Designing an antibody Fv against a nuclear transport factor 2 family protein

Target, a nuclear transport factor 2 family protein from Gammaproteobacteria: MSKELELAKYYFDLSNTSDFTAIATLFDEKSTFCTRNLDYFIGVKNIMSMQKAHHGSYQKLHWEVTTVEEVKSGVIRFEFDFSGLNKVNELIQFSGIEYVVIRDGIIRHIDIRSA

Starting Fv, numbered sequentially along each chain: VH: QVQLQQSGPGLVKPSGTLSLTCAVSGASVGDYSYFSWVRQSPGRGLEWIGGILTTGNTVYSPSLKSRVTMSVDQPKNQFSLHLTSVTAADTAVYYCARLRPGFDYWGQGTLVTVSS VL: DIQLTQSPSSLSVSVGDRVTITCRASQASIGALAWYQQKPGKAPKLLLYAADSLGSGVPSRFSGSGSGTDFTLTISSLQPEDFATYYCQHSYNVRFFGGGTKVEIK

Predicted structure:
């Protein structure tokens, strides 16, 4: 199993724990992130701010990975089922596809689409 | 099984540099693992010092970041802590640990005393 | 920064008792909270992460709950080997530990 695939899986594990101290070390100032709503973020500071706001809108959340594959060297494709209990006790669920692009041990880009 | 083995001097003079090393077995430091140093003292309890991803990316506690450096030595399968300008307040048991979700493996601990 | 207040600071209990330890965060946050057990002279040992997920090899008598500001570690039936100090730890921007709860067997 490639080191890039292991790092991408680790990113999902950290995301499921909301450990932003550790998540921040996986990105740098040139990293980019495109959400499933087509919001686009540049740089680890902006990405972490967005991720903290997103996770913080829930009481509990989970990404259940259903498929993972390194489709090109350093490009990992995940399929996942998201579930989250928001702050007004509504259950939010959706399925998505996430590409995690890794080079030199850094997440270069994340791209999320609804399934 | 992953094991973390600490080494380094247990006595450091004031204004000197505290240097500790954590040797990893059962895993490679080149496998994109996250490692940390944590210290424990009667006055401050458990205190996180910083973390390093084995690619070299670091994050340090804001209270210590001006004095702390961490590094990875991939050939020796080790990572290290350096804390400069030490005082008696830096006397503590120092632990290395691996982050997965949570710190799942810890070193044995090293008591470091800052004294003349 | 998030401050963690554990309570009680210590308790005396008997084997078989249900033990509850609380950790209160100064700000509401999603469950990046972990629990550790530490025995004298030993490194801490991970019990729970993400507030309620059991660490590898941890007995099922340990459980966690909570969100926002209030988190709880529960030992459903205390065993002799559970005498220890318990720490909560939060990770969001910086990693902070609680002050600890010492569990003494009567």
């Amino acid at each position: 199993m490639s080191k890039e695939l292991e790092l991408a899986k680790y990113y999902f594990d950290l995301s499921n724990t909301s450990d932003f101290t550790a998540i921040a070390t996986l990105f740098d100032e040139k990293s980019t992130f495109c959400t499933r709503n087509l919001d686009y973020f540049i740089g680890v500071k902006n990405i972490m701010s967005m991720q903290k706001a997103h996770h913080g809108s829930y009481q509990k959340l989970h990404w259940e990975v259903t498929t993972v594959e390194e489709v090109k060297s350093g490009v990992i494709r995940f399929e996942f089922d998201f579930s989250g209990l928001n702050k007004v006790n509504e259950l939010i669920q959706f399925s998505g596809i996430e590409y995690v692009v890794i080079r030199d041990g850094i997440i270069r880009h994340i791209d999320i689409r609804s399934a | 099984q992953v094991q973390l083995q600490q080494s380094g001097p247990g006595l450091v003079k004031p204004s000197g540099t505290l240097s500790l090393t954590c040797a990893v077995s059962g895993a490679s430091v080149g496998d994109y693992s996250y490692f940390s140093w944590v210290r424990q003292s009667p006055g401050r309890g458990l205190e996180w010092i910083g973390g390093i991803l084995t690619t070299g990316n670091t994050v340090y506690s804001p209270s210590l970041k001006s004095r702390v450096t961490m590094s990875v030595d991939q050939p020796k399968n080790q990572f290290s802590l350096h804390l400069t300008s030490v005082t008696a307040a830096d006397t503590a048991v120092y632990y290395c640990a691996r982050l997965r979700p949570g710190f799942d493996y810890w070193g044995q601990g090293t008591l470091v005393t800052v004294s003349s | 920064d998030i401050q963690l207040t554990q309570s009680p600071s210590s308790l005396s209990v008997s084997v078989g008792d249900r033990v509850t330890i609380t950790c209160r965060a100064s700000q509401a946050s999603i469950g990046a909270l972990a629990w550790y057990q530490q025995k004298p002279g030993k490194a801490p040992k991970l019990l729970l992460y993400a507030a309620d997920s059991l660490g590898s090899g941890v007995p099922s008598r340990f459980s966690g709950s909570g969100s926002g500001t209030d988190f709880t570690l529960t030992i459903s039936s205390l065993q002799p080997e559970d005498f220890a100090t318990y720490y909560c730890q939060h990770s969001y921007n910086v990693r902070f530990f609680g002050g600890g709860t010492k569990v003494e067997i009567k």

All structures and binding effects here are predictions from modelled interfaces, not measurements.

1. Problem: VL Arg95, in CDR-L3, forms a salt bridge with target Asp19 and rests against Thr21. Would Arg95Tyr be a stronger or a weaker candidate for binding? Solution: Neither; it is predicted to be about equivalent, and the parent sequence stays. Tyrosine contacts both residues and hydrogen-bonds to Asp19, which may make up for the lost charge pair.

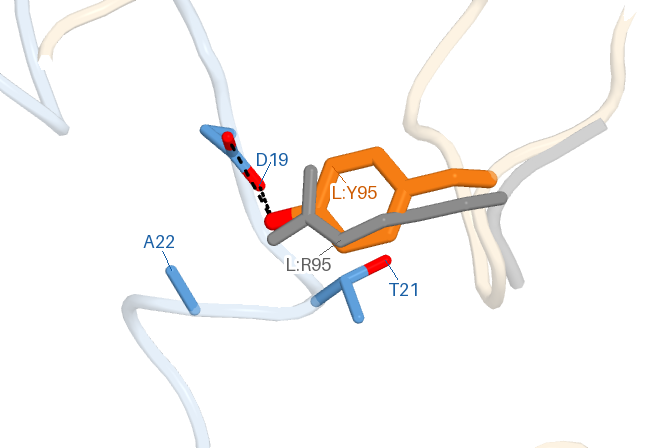
VL Arg95Tyr beside target Asp19, Thr21 and Ala22, with the old side chain gray, the new one orange and the target blue. Dashes in these pictures mark polar contacts in a single prediction; the text follows the consensus of the predictions, so the two can differ.

2. Problem: VH Val59 lies against target Thr21 and Thr25, while VL Ala32 grazes Thr17 and Ser18. True or false: VH Val59Leu with VL Ala32His would boost affinity. Solution: False; predicted affinity falls sharply. No reliable binding arrangement emerges. Both side chains grow, so crowding is plausible, but either mutation could be responsible.

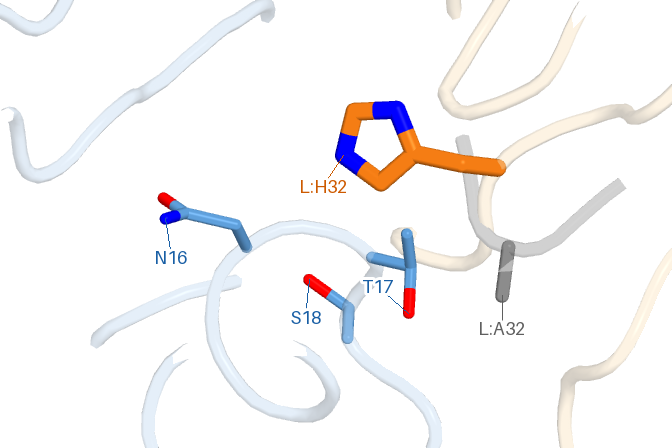
VL Ala32His near target Asn16, Thr17 and Ser18.

3. Problem: VL Asp52 lightly contacts target Lys60, and VL Asn93 hydrogen-bonds to Lys52 and, through its backbone, to Thr21. If we swap in Asp52Val and Asn93Phe, does the binder hold on any differently? Solution: Yes, its predicted hold is far weaker, and its placement becomes uncertain. Replacing polar groups with hydrophobic ones beside lysines may be costly, though the two effects cannot be separated.

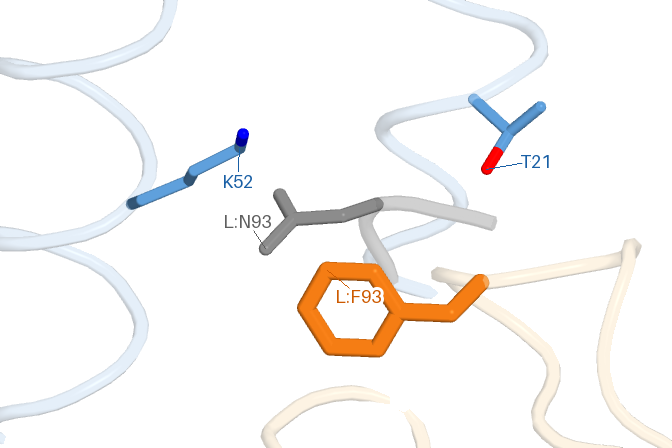
VL Asn93Phe, overlaid on the parent pose, with target Thr21 and Lys52.

4. Problem: The backbone of VH Leu99, in CDR-H3, hydrogen-bonds to target Tyr10. Is binding enhanced by Leu99Phe? Solution: No, predicted binding is greatly diminished. The model cannot settle on a complex, perhaps because the rigid ring does not fit the space leucine occupies.

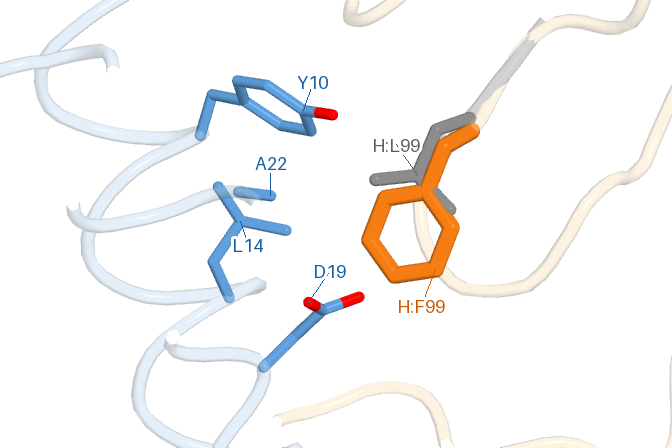
VH Leu99Phe, overlaid on the parent pose, with target Tyr10, Leu14, Asp19 and Ala22.

5. Problem: VH Arg100 brushes target Tyr10 and Leu14, and VL Ala32 just reaches Thr17 and Ser18. Quick sanity check on VH Arg100Val with VL Ala32Leu: gain, loss, or wash? Solution: A large predicted loss, with no dependable placement on the target. This is another design that enlarges VL Ala32, which hints at tight space, but losing the arginine could also matter.

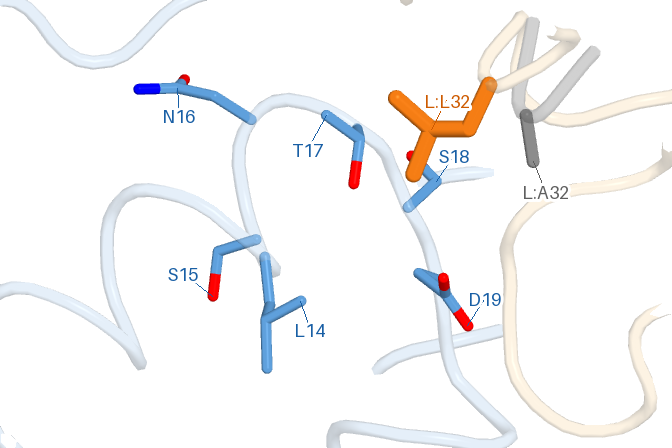
VL Ala32Leu, overlaid on the parent pose, with target residues Leu14 through Asp19.

6. Problem: VH Gly30, in CDR-H1, uses its backbone to hydrogen-bond to target Lys3. Would Gly30Ile make a stronger or a weaker candidate? Solution: Neither; the prediction hardly moves, and the mutation is not kept. Isoleucine leans on Lys3 in place of the hydrogen bond, apparently an even trade.

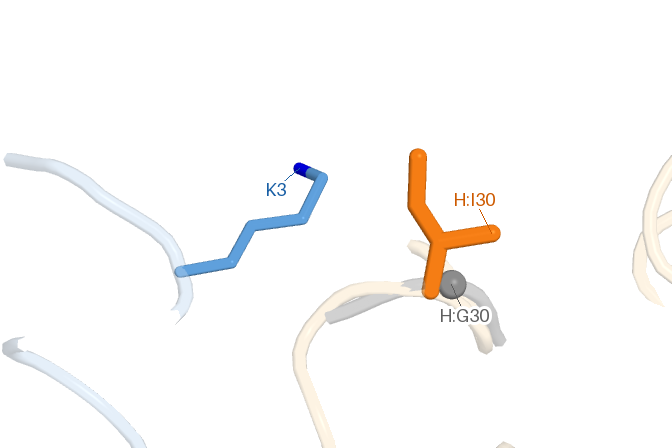
VH Gly30Ile beside target Lys3.

7. Problem: VL Ala50 sits against target Thr17, and VL Arg95 pairs with Asp19 and touches Thr21. True or false: Ala50Tyr with Arg95His would raise affinity. Solution: False; computed affinity drops steeply, and the binding mode is unresolved. Tyrosine may crowd Thr17, while the shorter, mostly neutral histidine may serve Asp19 poorly. Neither is tested alone.

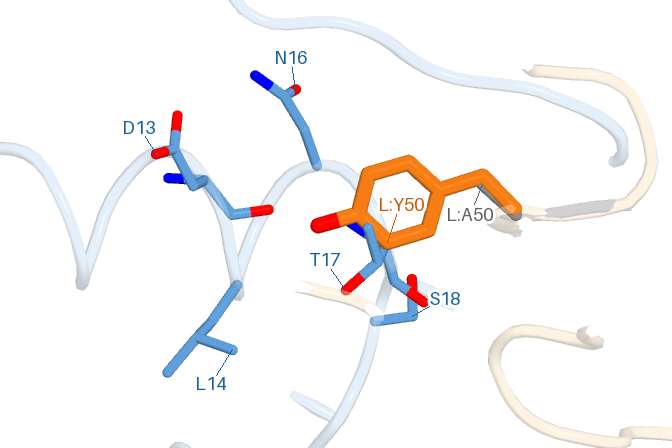
VL Ala50Tyr, overlaid on the parent pose, with target Asp13, Leu14, Asn16, Thr17 and Ser18.

8. Problem: VH Tyr34, in CDR-H1, nestles against target Tyr10, Ala22 and Thr25. With Tyr34Arg, does the binder hold on any differently? Solution: Yes, it is predicted to lose much of its hold. No convincing complex forms in the model. This largely nonpolar helical patch probably suits a ring better than a flexible, charged chain.

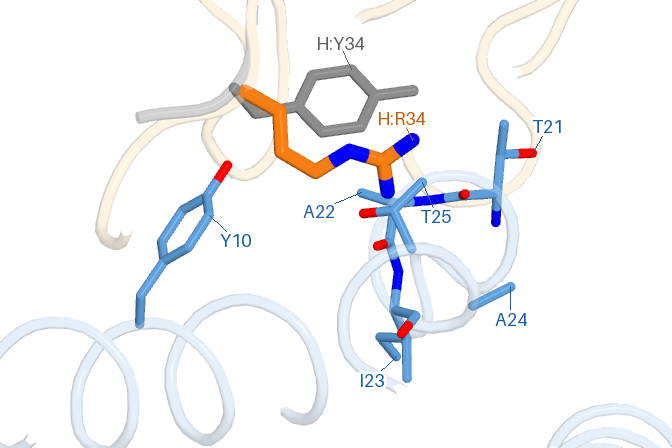
VH Tyr34Arg, overlaid on the parent pose, with target Tyr10 and Thr21 through Thr25.

9. Problem: VL Gly31, in CDR-L1, makes only glancing contact with target Thr17. Is binding enhanced by Gly31Asn? Solution: Yes, predicted binding is enhanced, and this design becomes the parent sequence. Asparagine rests on Thr17 and hydrogen-bonds to Ser18 and the backbone of Asn16. Its amide seems well matched to this polar helix end, even though VL Ser91 gives up side-chain hydrogen bonds to target Asp19 and Thr21.

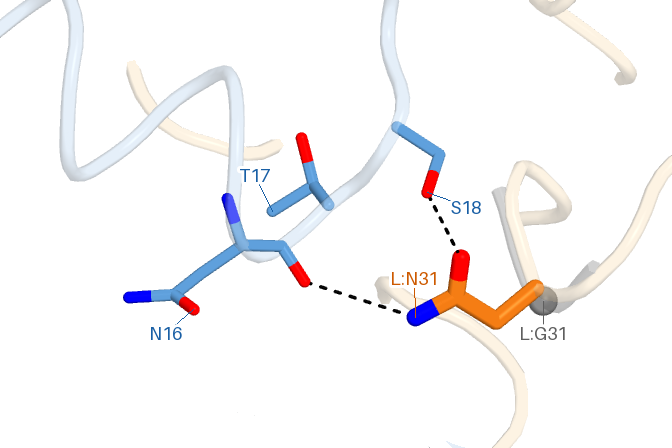
VL Gly31Asn beside target Asn16, Thr17 and Ser18.

10. Problem: VH Leu99 has its backbone bond to target Tyr10, and VL Val94 skims Thr21. Is VH Leu99Ile with VL Val94Glu a gain, a loss, or a wash? Solution: A large loss, by prediction. The Tyr10 bond survives and the glutamate's backbone bonds to Thr21, but VH Tyr32 and VL Ala50 lose contact with target Gly105 and Thr17, respectively. Isoleucine's different branching or the added negative charge could be the cause; the contacts do not settle it.

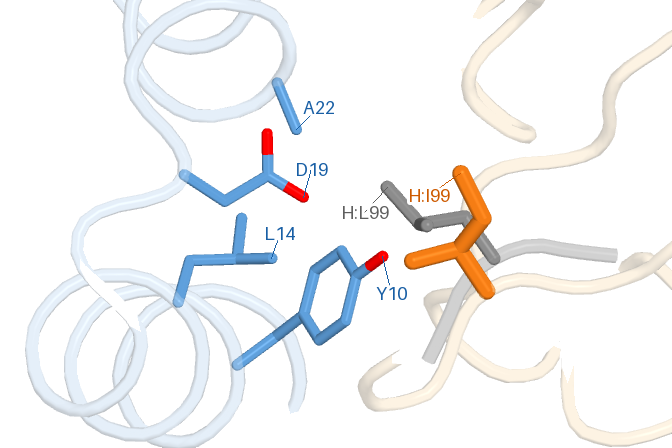
VH Leu99Ile near target Tyr10, Leu14, Asp19 and Ala22.

11. Problem: VH Leu53, in CDR-H2, touches target Leu26, and VL Ile30 lies against His55 and Gly56. Would VH Leu53Tyr with VL Ile30Ser be a stronger or a weaker candidate? Solution: Stronger, the model suggests, and both mutations enter the parent sequence. Tyrosine spans target Leu7, Thr25, Leu26 and Gly105 and hydrogen-bonds to the Gly105 backbone, while serine makes only light contacts around His55. A ring with a polar tip plausibly fills its site better, but the credit belongs to the pair.

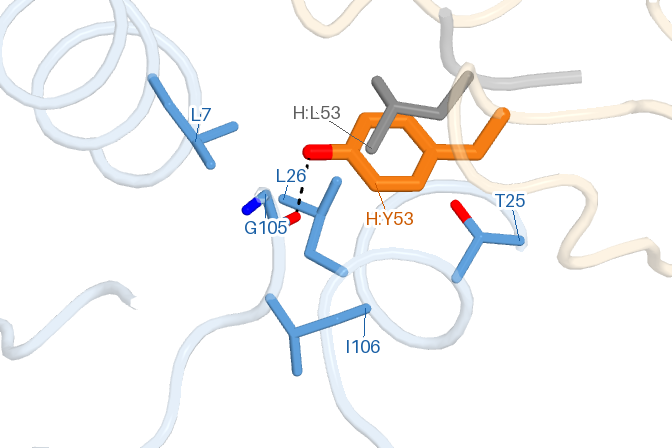
VH Leu53Tyr among target Leu7, Thr25, Leu26, Gly105 and Ile106.

12. Problem: VH Asn57, in CDR-H2, rests on target Thr25 and hydrogen-bonds to its backbone. True or false: Asn57Arg would boost affinity. Solution: False; predicted affinity goes down. Arginine still touches Thr25, reaches Asp28 and bonds to the Phe27 backbone, but the bond to Thr25 disappears. The short amide probably fits this stretch of backbone better.

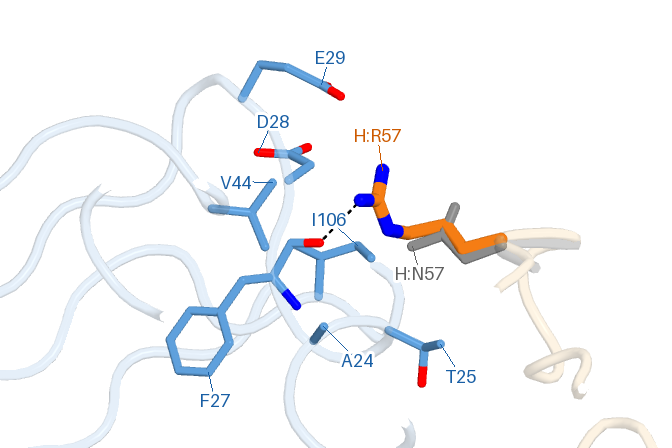
VH Asn57Arg near target Thr25, Phe27 and Asp28.

13. Problem: VL Ala51, in CDR-L2, has no consistent contact with the target. If we swap in Ala51Ile, does the binder hold on any differently? Solution: Yes, it is predicted to hold on better, and the mutation joins the parent sequence. Isoleucine only grazes target Lys60, too little to explain the gain. The effect may be indirect, since VL Ser30 gains contacts with target Ser18 and His55, and VL Asn31 with Thr17.

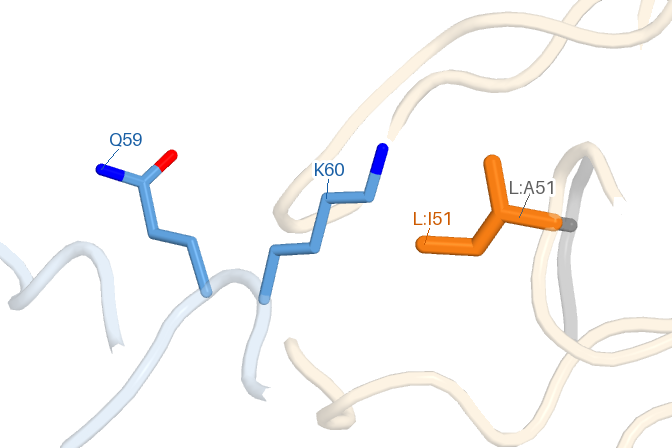
VL Ala51Ile near target Gln59 and Lys60.

14. Problem: VL Tyr49, a framework residue, now only brushes target Thr17. Is binding enhanced by Tyr49Leu? Solution: No, predicted binding is essentially unaltered, so tyrosine stays. Leucine sits more closely against Thr17, while VL Asn31 loses its packing there and bonds to Ser18. These shifts appear to cancel.

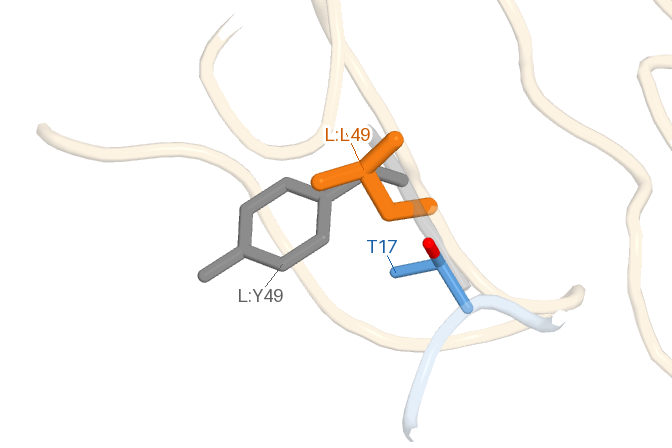
VL Tyr49Leu beside target Thr17.

15. Problem: VH Leu99 still bonds through its backbone to target Tyr10. Quick check on Leu99Val: gain, loss, or wash? Solution: A predicted loss. That bond remains, so it cannot explain the result. With phenylalanine and the isoleucine-containing design also faring poorly, leucine's particular size and branching seem to matter, perhaps in shaping CDR-H3.

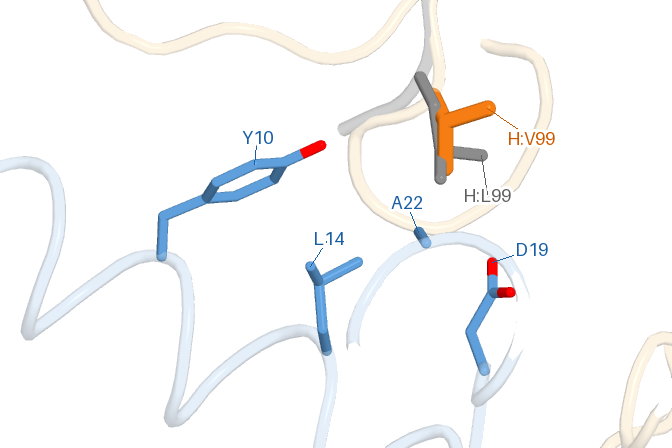
VH Leu99Val near target Tyr10, Leu14, Asp19 and Ala22.

16. Problem: VL Ala32, in CDR-L1, lightly touches target Thr17 and Ser18. Would Ala32His on its own be a stronger or a weaker candidate? Solution: Far weaker, according to the model. Histidine instead skims target Asn16 and His62, while VL Ser30, Tyr92 and Arg95 lose interactions with target His55, Phe20 and Thr21, respectively. Added bulk probably displaces VL, which would also fit designs 2 and 5.

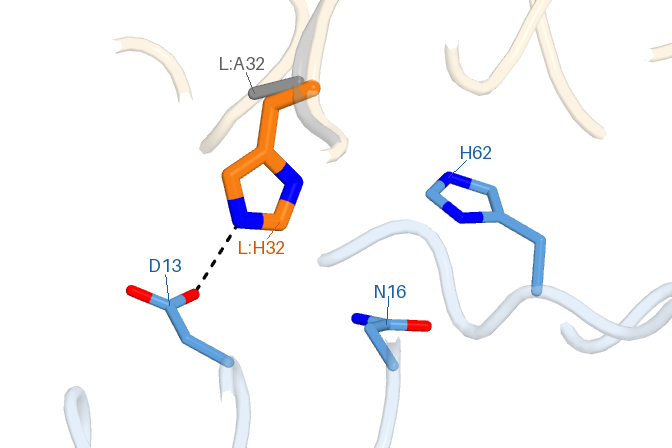
VL Ala32His with target Asp13, Asn16 and His62, the parent binder overlaid on the new pose.

17. Problem: VL Asp52, in CDR-L2, now forms a salt bridge with target Lys60. True or false: Asp52Tyr would raise affinity. Solution: False; computed affinity goes down, and aspartate stays. Tyrosine finds no lasting target contact, so the lost charge pair is the likely cost. Design 3 also removed this aspartate, though alongside another mutation.

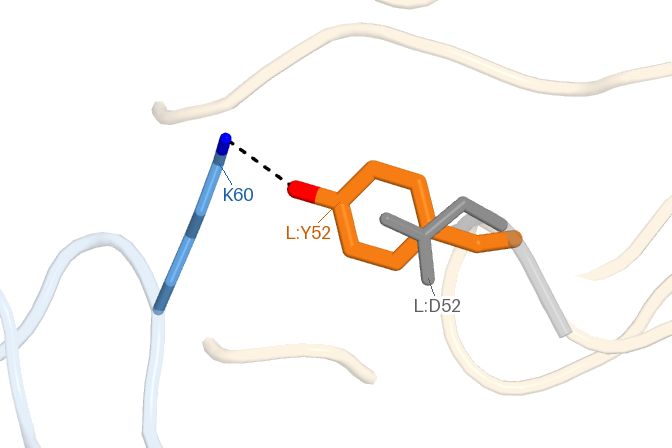
VL Asp52Tyr near target Lys60.

Design 13 is the best overall, carrying VH Leu53Tyr and VL Ile30Ser, Gly31Asn and Ala51Ile. It has a confidently modelled interface and is predicted to bind far better than the starting Fv.

Final sequence: VH: QVQLQQSGPGLVKPSGTLSLTCAVSGASVGDYSYFSWVRQSPGRGLEWIGGIYTTGNTVYSPSLKSRVTMSVDQPKNQFSLHLTSVTAADTAVYYCARLRPGFDYWGQGTLVTVSS VL: DIQLTQSPSSLSVSVGDRVTITCRASQASSNALAWYQQKPGKAPKLLLYAIDSLGSGVPSRFSGSGSGTDFTLTISSLQPEDFATYYCQHSYNVRFFGGGTKVEIK

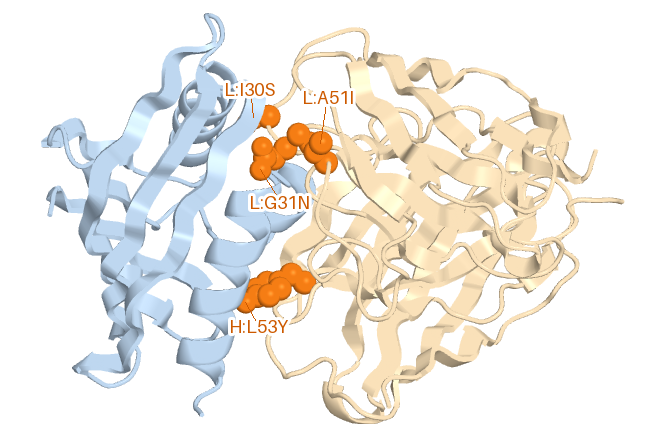
The final complex, with the target pale blue, the binder pale orange and the side chains that differ from the start as orange spheres.

Against the target's helical face and the nearby Gly105 loop, the predictions favor aromatic side chains on VH: Tyr34 over target Ala22 and Thr25, and Tyr32 and Tyr53 reaching target Leu7 and the Gly105 backbone. They also favor a short amide at VH Asn57, beside the target's Thr25 backbone, and leucine at VH position 99, near target Tyr10.

Along the target's polar stretch from Asn16 to Thr21, they favor asparagine at VL position 31, a small alanine at 32, and arginine or tyrosine at 95 to engage Asp19. VL Tyr92 and Asn93 continue the interface to target Lys52. Near target Lys60, VL Asp52 supplies a complementary charge and VL Ile51 seems to help indirectly. VL Ser30, like VH Tyr53, is supported only as part of their pair.

The substitutions tried at VH position 30 and VL position 49 make little predicted difference. The predictions argue against bulk at VL Ala32, arginine at VH Tyr34 or Asn57, reshaping VH Leu99, and giving up the salt bridge to target Lys60.